# Mutating a minibinder against an archaeal M67 family peptidase

The target is an M67 family peptidase from a Nitrososphaeria archaeon.

Target sequence: MIRIPRRLLDEMLNHLIRAYPEEGCGLLVGRVVDGVRVVERVVPMRNAFNGTRRTRYSIDPLEYMAVEREEAQRGRIVIGVFHSHPDYPAIPSAYDLEHAFPGFTYVIASVSGNEVRGIAAWRLDGVLRRFEQEPMEIVEEGTGLSSRS

Starting binder: MKLEEFVKDLFLELLEENDGNALAVYDSFYEVMLELSEDKGVSKEELWKAWQYFRKFAVEHAPNAGFFSYDYEQ

Here is the predicted structure of the unmutated complex.
Amino acid sequence: MIRIPRRLLDEMLNHLIRAYPEEGCGLLVGRVVDGVRVVERVVPMRNAFNGTRRTRYSIDPLEYMAVEREEAQRGRIVIGVFHSHPDYPAIPSAYDLEHAFPGFTYVIASVSGNEVRGIAAWRLDGVLRRFEQEPMEIVEEGTGLSSRS
Amino acid sequence: MKLEEFVKDLFLELLEENDGNALAVYDSFYEVMLELSEDKGVSKEELWKAWQYFRKFAVEHAPNAGFFSYDYEQ
């Protein structure tokens, strides 16, 4: 299971909307708590794919390592990667499968214009060599009720 | 020499030089990767493979370091 606060989900989706019609991408940073992947930070990343970025993305390995190294000093880990499918379903492609690392959660959002059409979280099953959908929990925080009570 | 063997030798050397401090090892590993990318023309694909090997050795030798504490076993 991956758990993401609404505020961080919105931050992620805004980045992906701004990237349209290219694939946007970034890192999900946080911790594992009782087997649950808890997102604590969203780190937007440059789509470094050397080719058409409308249908593919890549993250520069040095840019990735810089984030991972910095966050490790703060006690956080990279728990996953997020990216968008412009005008395509939120389902991993064959290319996504070929380039996926085991142990990461992959969050895919389907984006059309300024709209999010769908979102799903996936993990690579290393034995079956296929993506399995992972439960995604959105945590509603700061509704304003506590500040007005 | 295979990339895996290179990364293993580098990791063990850095671990000794930094008295087993895994975060300091990562800092030094990152600097080596920067240098190889700029001076030697190592590809992005090779840098990703080097990172995968480094992660493997870090988990094996410093499992409590905390920067690779997600489950790789499926």

All structures and outcomes described here are a model's predictions, and none has been measured.

## Step 1

Trp48Phe/Gln52Leu/Tyr72Asp is predicted to bind far more weakly than the starting binder, our first template. In binder helix 3, Trp48 hydrogen-bonds to the backbone of target Ile59 and lies against Pro61, Tyr64 and Phe101. Phenylalanine keeps those ring contacts but, lacking the indole NH, loses the bond, a plausible cause. Leu52 adds target Phe104, while loop residue Asp72 gives up a faint contact.

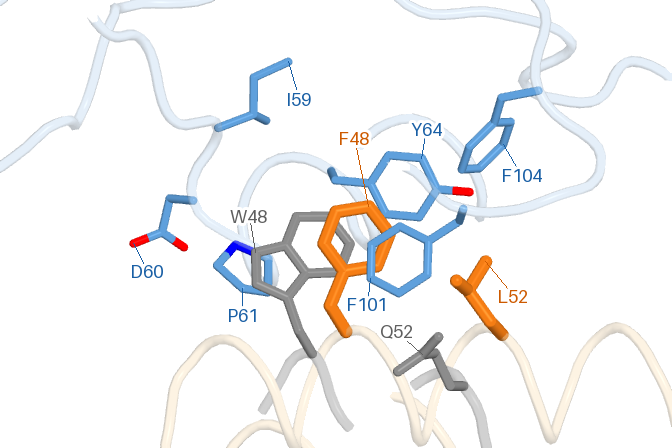
Trp48Phe and Gln52Leu near target Ile59, Tyr64 and Phe101, with old side chains gray, new ones orange and target residues blue. Throughout, dashed lines are the polar contacts of just the one model drawn; the text goes by what most predictions agree on, which may be fewer bonds.

## Step 2

Lys44Ile/Trp48Ser also scores far below the template. Isoleucine cannot form the salt bridge from helix 3 to target Asp60, and little Ser48 only grazes Ile59 and Pro61. The binder shifts, probably because the tryptophan's broad contact surface is gone.

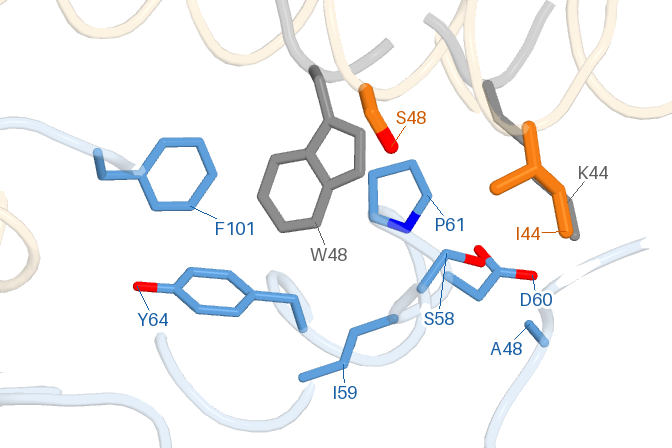
Trp48Ser and Lys44Ile beside target Ile59, Asp60, Pro61 and Tyr64.

## Step 3

Tyr26Arg/Arg55Met/Ser69Trp is predicted to be very harmful. Tyr26, in binder helix 2, rests on target Glu68 and Arg69 and hydrogen-bonds to the glutamate; arginine hardly reaches it despite the complementary charge. Met55 in helix 3 makes no lasting contact. Loop residue Trp69 finds target Gly75 and Ile77, but the binder moves and its Trp51 also loses a hydrogen bond to Glu68.

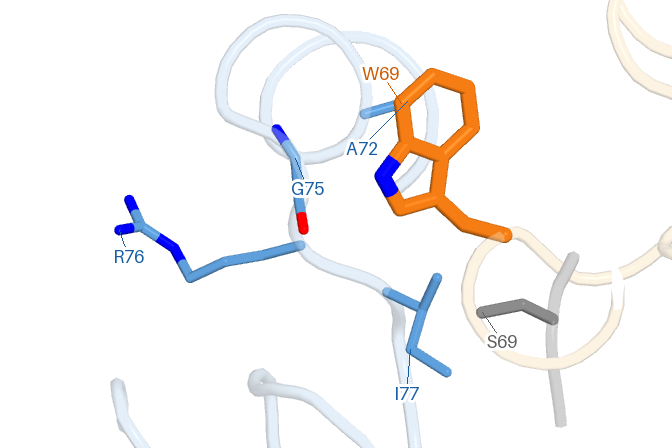
Ser69Trp near target Gly75 and Ile77.

## Step 4

Phe68Arg/Ser69Val scores about level with the template, which stays. In the binder's loop, Arg68 gives up phenylalanine's contact with target Glu68, while Val69 settles against target Ala72 and Ile77. The loss and gain may offset each other.

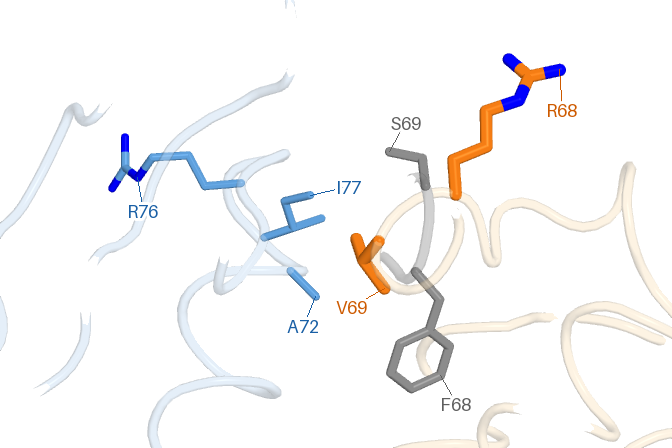
Ser69Val and Phe68Arg near target Ala72 and Ile77, with the old binder overlaid on the new pose.

## Step 5

Met33Arg/Arg55Phe is predicted to bind much worse. The model cannot place this variant reliably, so its contacts are unknown. Met33 in helix 2 normally lies on target Met65, a greasy setting likely to disfavor a charge, though removing Arg55 from near target Phe104 could also matter.

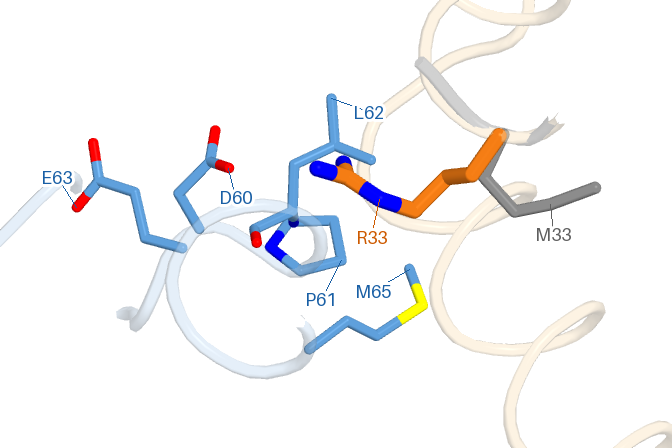
Met33Arg near target Leu62 and Met65, overlaid on the template's pose.

## Step 6

With Tyr30Glu/Asp71Asn, predicted binding is far weaker. Tyr30 in helix 2 covers target Leu62, Met65, Ala66 and Arg69. Glutamate keeps Met65 and forms a salt bridge with Arg69, but binder Leu34 and Leu47 both leave Leu62. A charge beside this nonpolar patch may cost more than the bridge returns. Loop position 71 is marginal before and after.

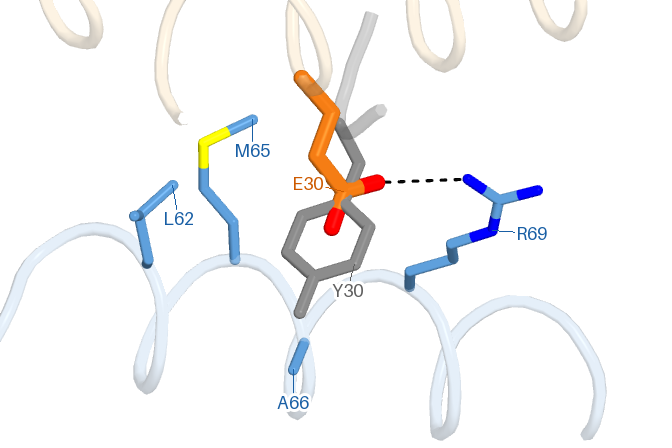
Tyr30Glu against target Leu62, Met65, Ala66 and Arg69.

## Step 7

Phe29Arg/Leu34Met, both in helix 2, scores far below the template. Met34 still touches target Leu62, but Arg29 trades phenylalanine's contact with Met65 for a salt bridge to Glu68. The binder shifts and its Tyr26 comes off that glutamate, so the new bridge seems to displace an existing partner.

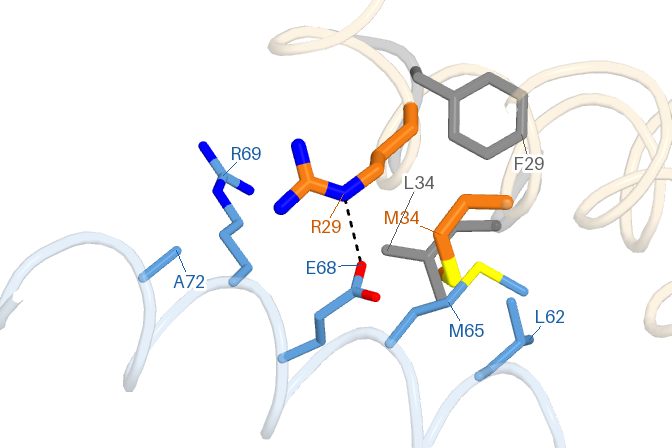
Phe29Arg and Leu34Met near target Leu62, Met65 and Glu68.

## Step 8

Met33Phe/Tyr72Met is predicted to bind worse. Phe33 retains the contact with target Met65, and loop position 72 merely brushes target Val32 instead of Pro102. Binder Phe68 leaves target Glu68, but these small differences do not clearly explain the result.

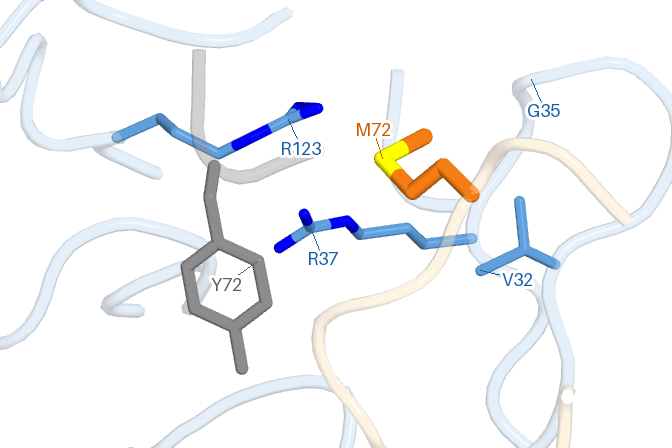
Tyr72Met near target Val32, with the old binder overlaid on the new pose.

## Step 9

Met33Phe/Phe68Asp/Tyr72Trp is predicted to be strongly harmful. Phe33 now spreads over target Pro61, Leu62 and Met65, while Trp72 remains peripheral. Asp68 abandons target Glu68, perhaps repelled by its like charge, and binder Tyr26 and Trp51 both lose their hydrogen bonds to that residue.

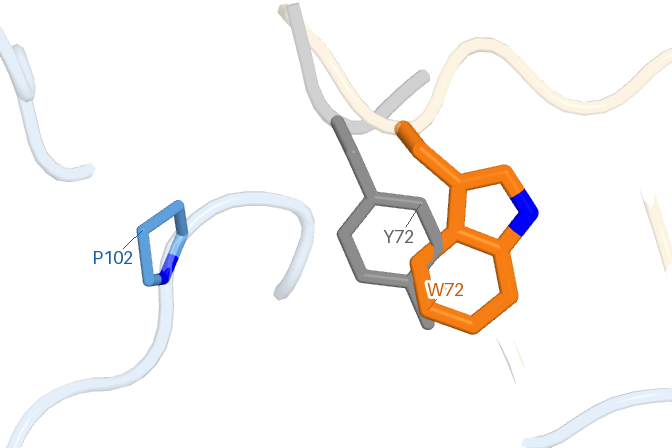
Tyr72Trp near target Pro102.

## Step 10

Tyr30Val/Leu34Ala/Tyr70Met is predicted to bind more tightly and becomes the template. Val30 keeps target Met65 and Arg69, Ala34 nearly lets go of Leu62, and loop position 70 has no steady contact either way. Binder Glu31 gains a salt bridge with Arg69. Smaller nonpolar side chains may let helix 2 sit more comfortably, though no single mutation can be credited.

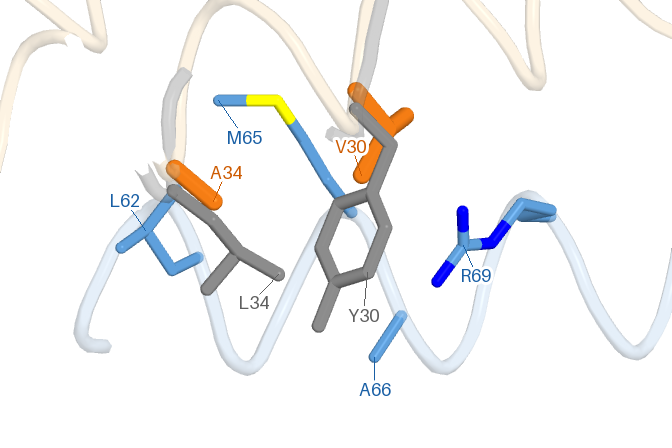
Tyr30Val and Leu34Ala facing target Leu62, Met65 and Arg69.

## Step 11

Asp27Tyr/Trp48Ile/Ser69Ile scores far below the new template, with no dependable binding arrangement. Tyrosine cannot replace the salt bridge from Asp27 in helix 2 to target Arg69, and isoleucine cannot donate Trp48's hydrogen bond. Either loss could be responsible; Ser69 had only skimmed target Ile77.

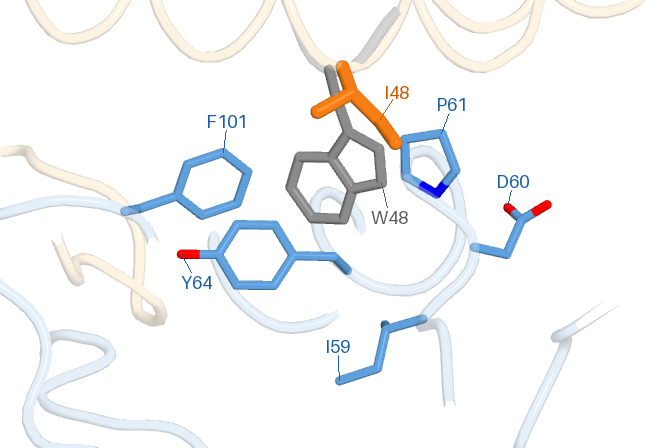
Trp48Ile near target Ile59, Pro61, Tyr64 and Phe101, overlaid on the template's pose.

## Step 12

Asp27Asn/Val30Lys/Glu73Arg is predicted to bind far worse, and its placement is again uncertain. Asn27 removes the negative charge paired with target Arg69, Lys30 puts a positive one beside it, and loop residue Arg73 brings another near target Arg123. Repulsion is a reasonable suspect.

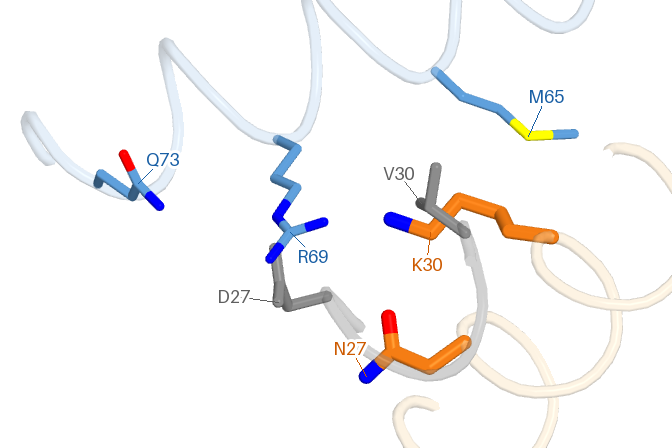
Val30Lys and Asp27Asn beside target Met65 and Arg69.

## Step 13

Trp51Ser/Asp71Tyr is predicted to bind better and is carried forward as the template. In helix 3, Ser51 stays on target Tyr64 and Met65 but surrenders tryptophan's contacts with Phe101 and Phe104 and its hydrogen bond to Glu68. From the loop, Tyr71 takes up a bond to Glu68 and lies on Ile77, replacing aspartate's salt bridge with target Arg123.

The binder shifts: its Trp48 and Gln52 reach Phe104 and its Arg55 hydrogen-bonds to Tyr64, although Tyr26 loses its bond to Glu68. Removing the bulky ring may make room for this fit, but the mutations are not tested separately.

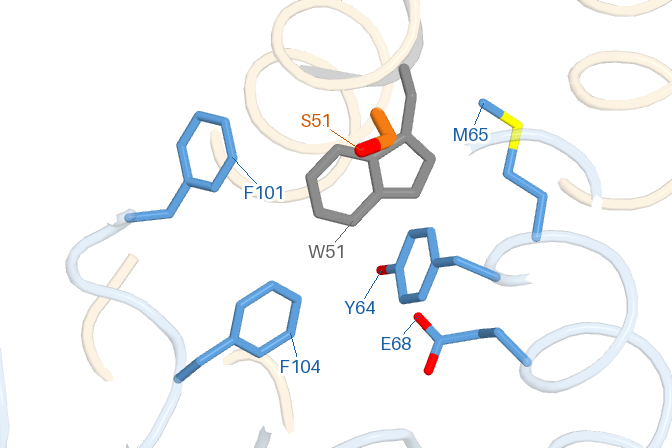
Trp51Ser among target Tyr64, Met65, Glu68, Phe101 and Phe104.

## Step 14

Tyr26Arg/Met33Leu is predicted to bind much more weakly, and the model finds no convincing placement. The template's Tyr26 still lies across target Glu68 and Arg69, where arginine would lack a flat ring and face a like charge. Branched Leu33 may also fit target Met65 less well than flexible methionine.

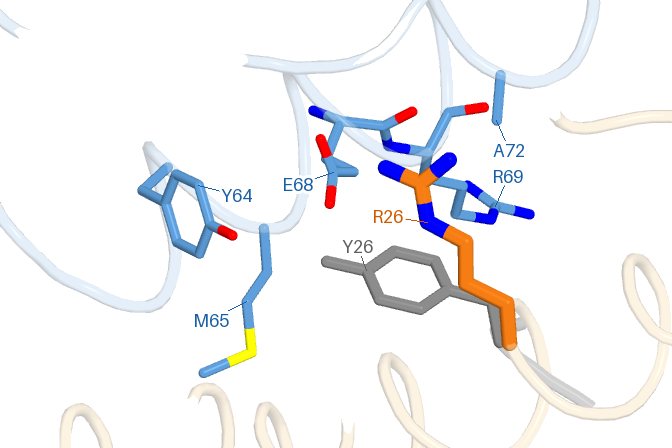
Tyr26Arg near target Glu68 and Arg69, overlaid on the template's pose.

## Step 15

Gln52Tyr/Glu73Leu is predicted to be harmless but brings no clear gain, so the template stands. Tyr52 keeps target Phe101 and exchanges Phe104 for Pro102. Leu73 drops the loop's salt bridge with target Arg123, suggesting that this bridge is dispensable or compensated.

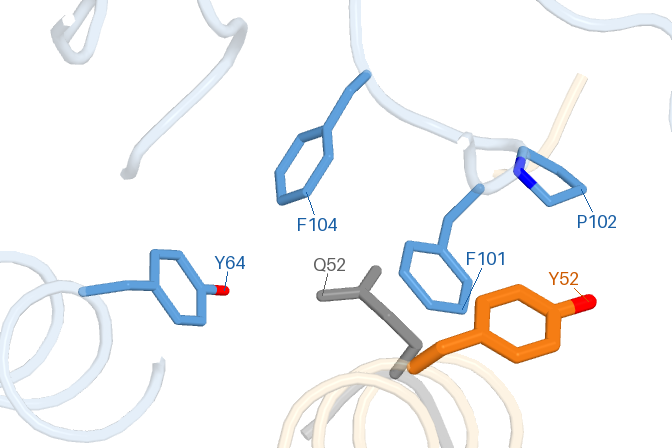
Gln52Tyr beside target Phe101, Pro102 and Phe104.

## Step 16

Lys44His/Lys49Gly, both in helix 3, scores about the same as the template and is not kept. His44 touches target Asp60 and Pro61 without lysine's salt bridge, but also avoids its like-charge approach to target Arg46; these effects may cancel. Gly49 loses only a glancing contact with target Phe101.

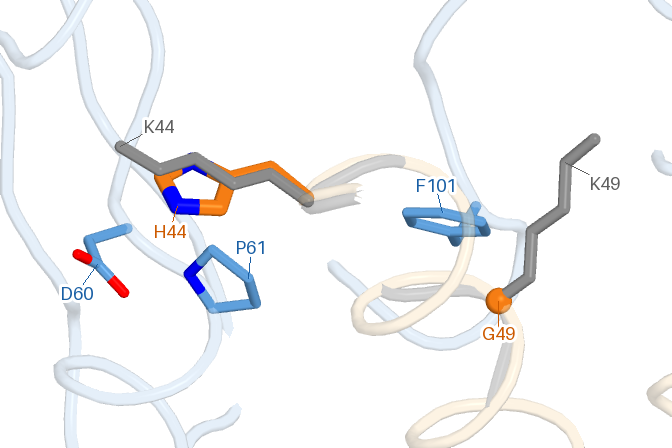
Lys44His and Lys49Gly near target Asp60, Pro61 and Phe101.

## The final design

The best design comes from step 13 and carries Tyr30Val/Leu34Ala/Trp51Ser/Tyr70Met/Asp71Tyr. It is predicted to bind far better than the starting binder, with a confidently modelled interface.

Final binder: MKLEEFVKDLFLELLEENDGNALAVYDSFVEVMAELSEDKGVSKEELWKASQYFRKFAVEHAPNAGFFSMYYEQ

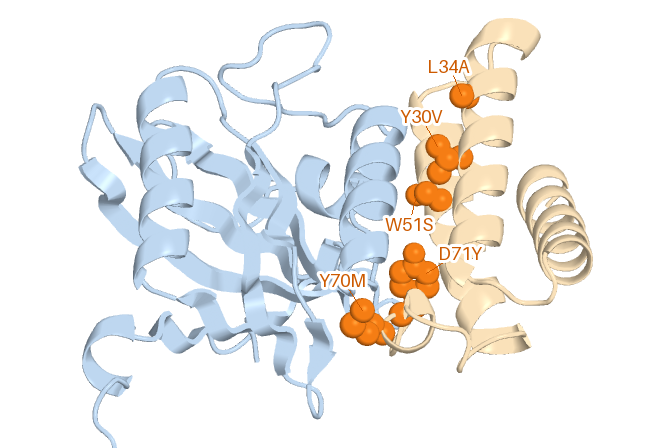
The final complex, with the target pale blue, the binder pale orange and side chains that differ from the start as orange spheres.

## What this target wants

The predictions favor a binder that covers the nonpolar surface of target Pro61, Tyr64, Met65, Phe101 and Phe104 and supplies polar partners for Glu68 and Arg69. Because mutations come in groups, each positional preference is an inference.

On binder helix 3, they favor tryptophan at 48, for its large ring and hydrogen bond to target Ile59; every variant replacing it scores far lower. Small Ser51 works alongside loop Tyr71, which bonds to target Glu68. In that arrangement, binder Arg55 engages target Tyr64, Glu68 and Val78, and Met70 rests on target Arg31, Arg76 and Ile77. Binder positions 44, 49, 52 and 73 appear more tolerant.

On helix 2, they favor aromatic Tyr26, acidic Asp27 opposite target Arg69, methionine at 33, and compact nonpolar residues at 30 and 34. They disfavor charges at binder positions 29, 30 and 33 near target Met65, even where a salt bridge forms, and added positive charge facing target Arg69.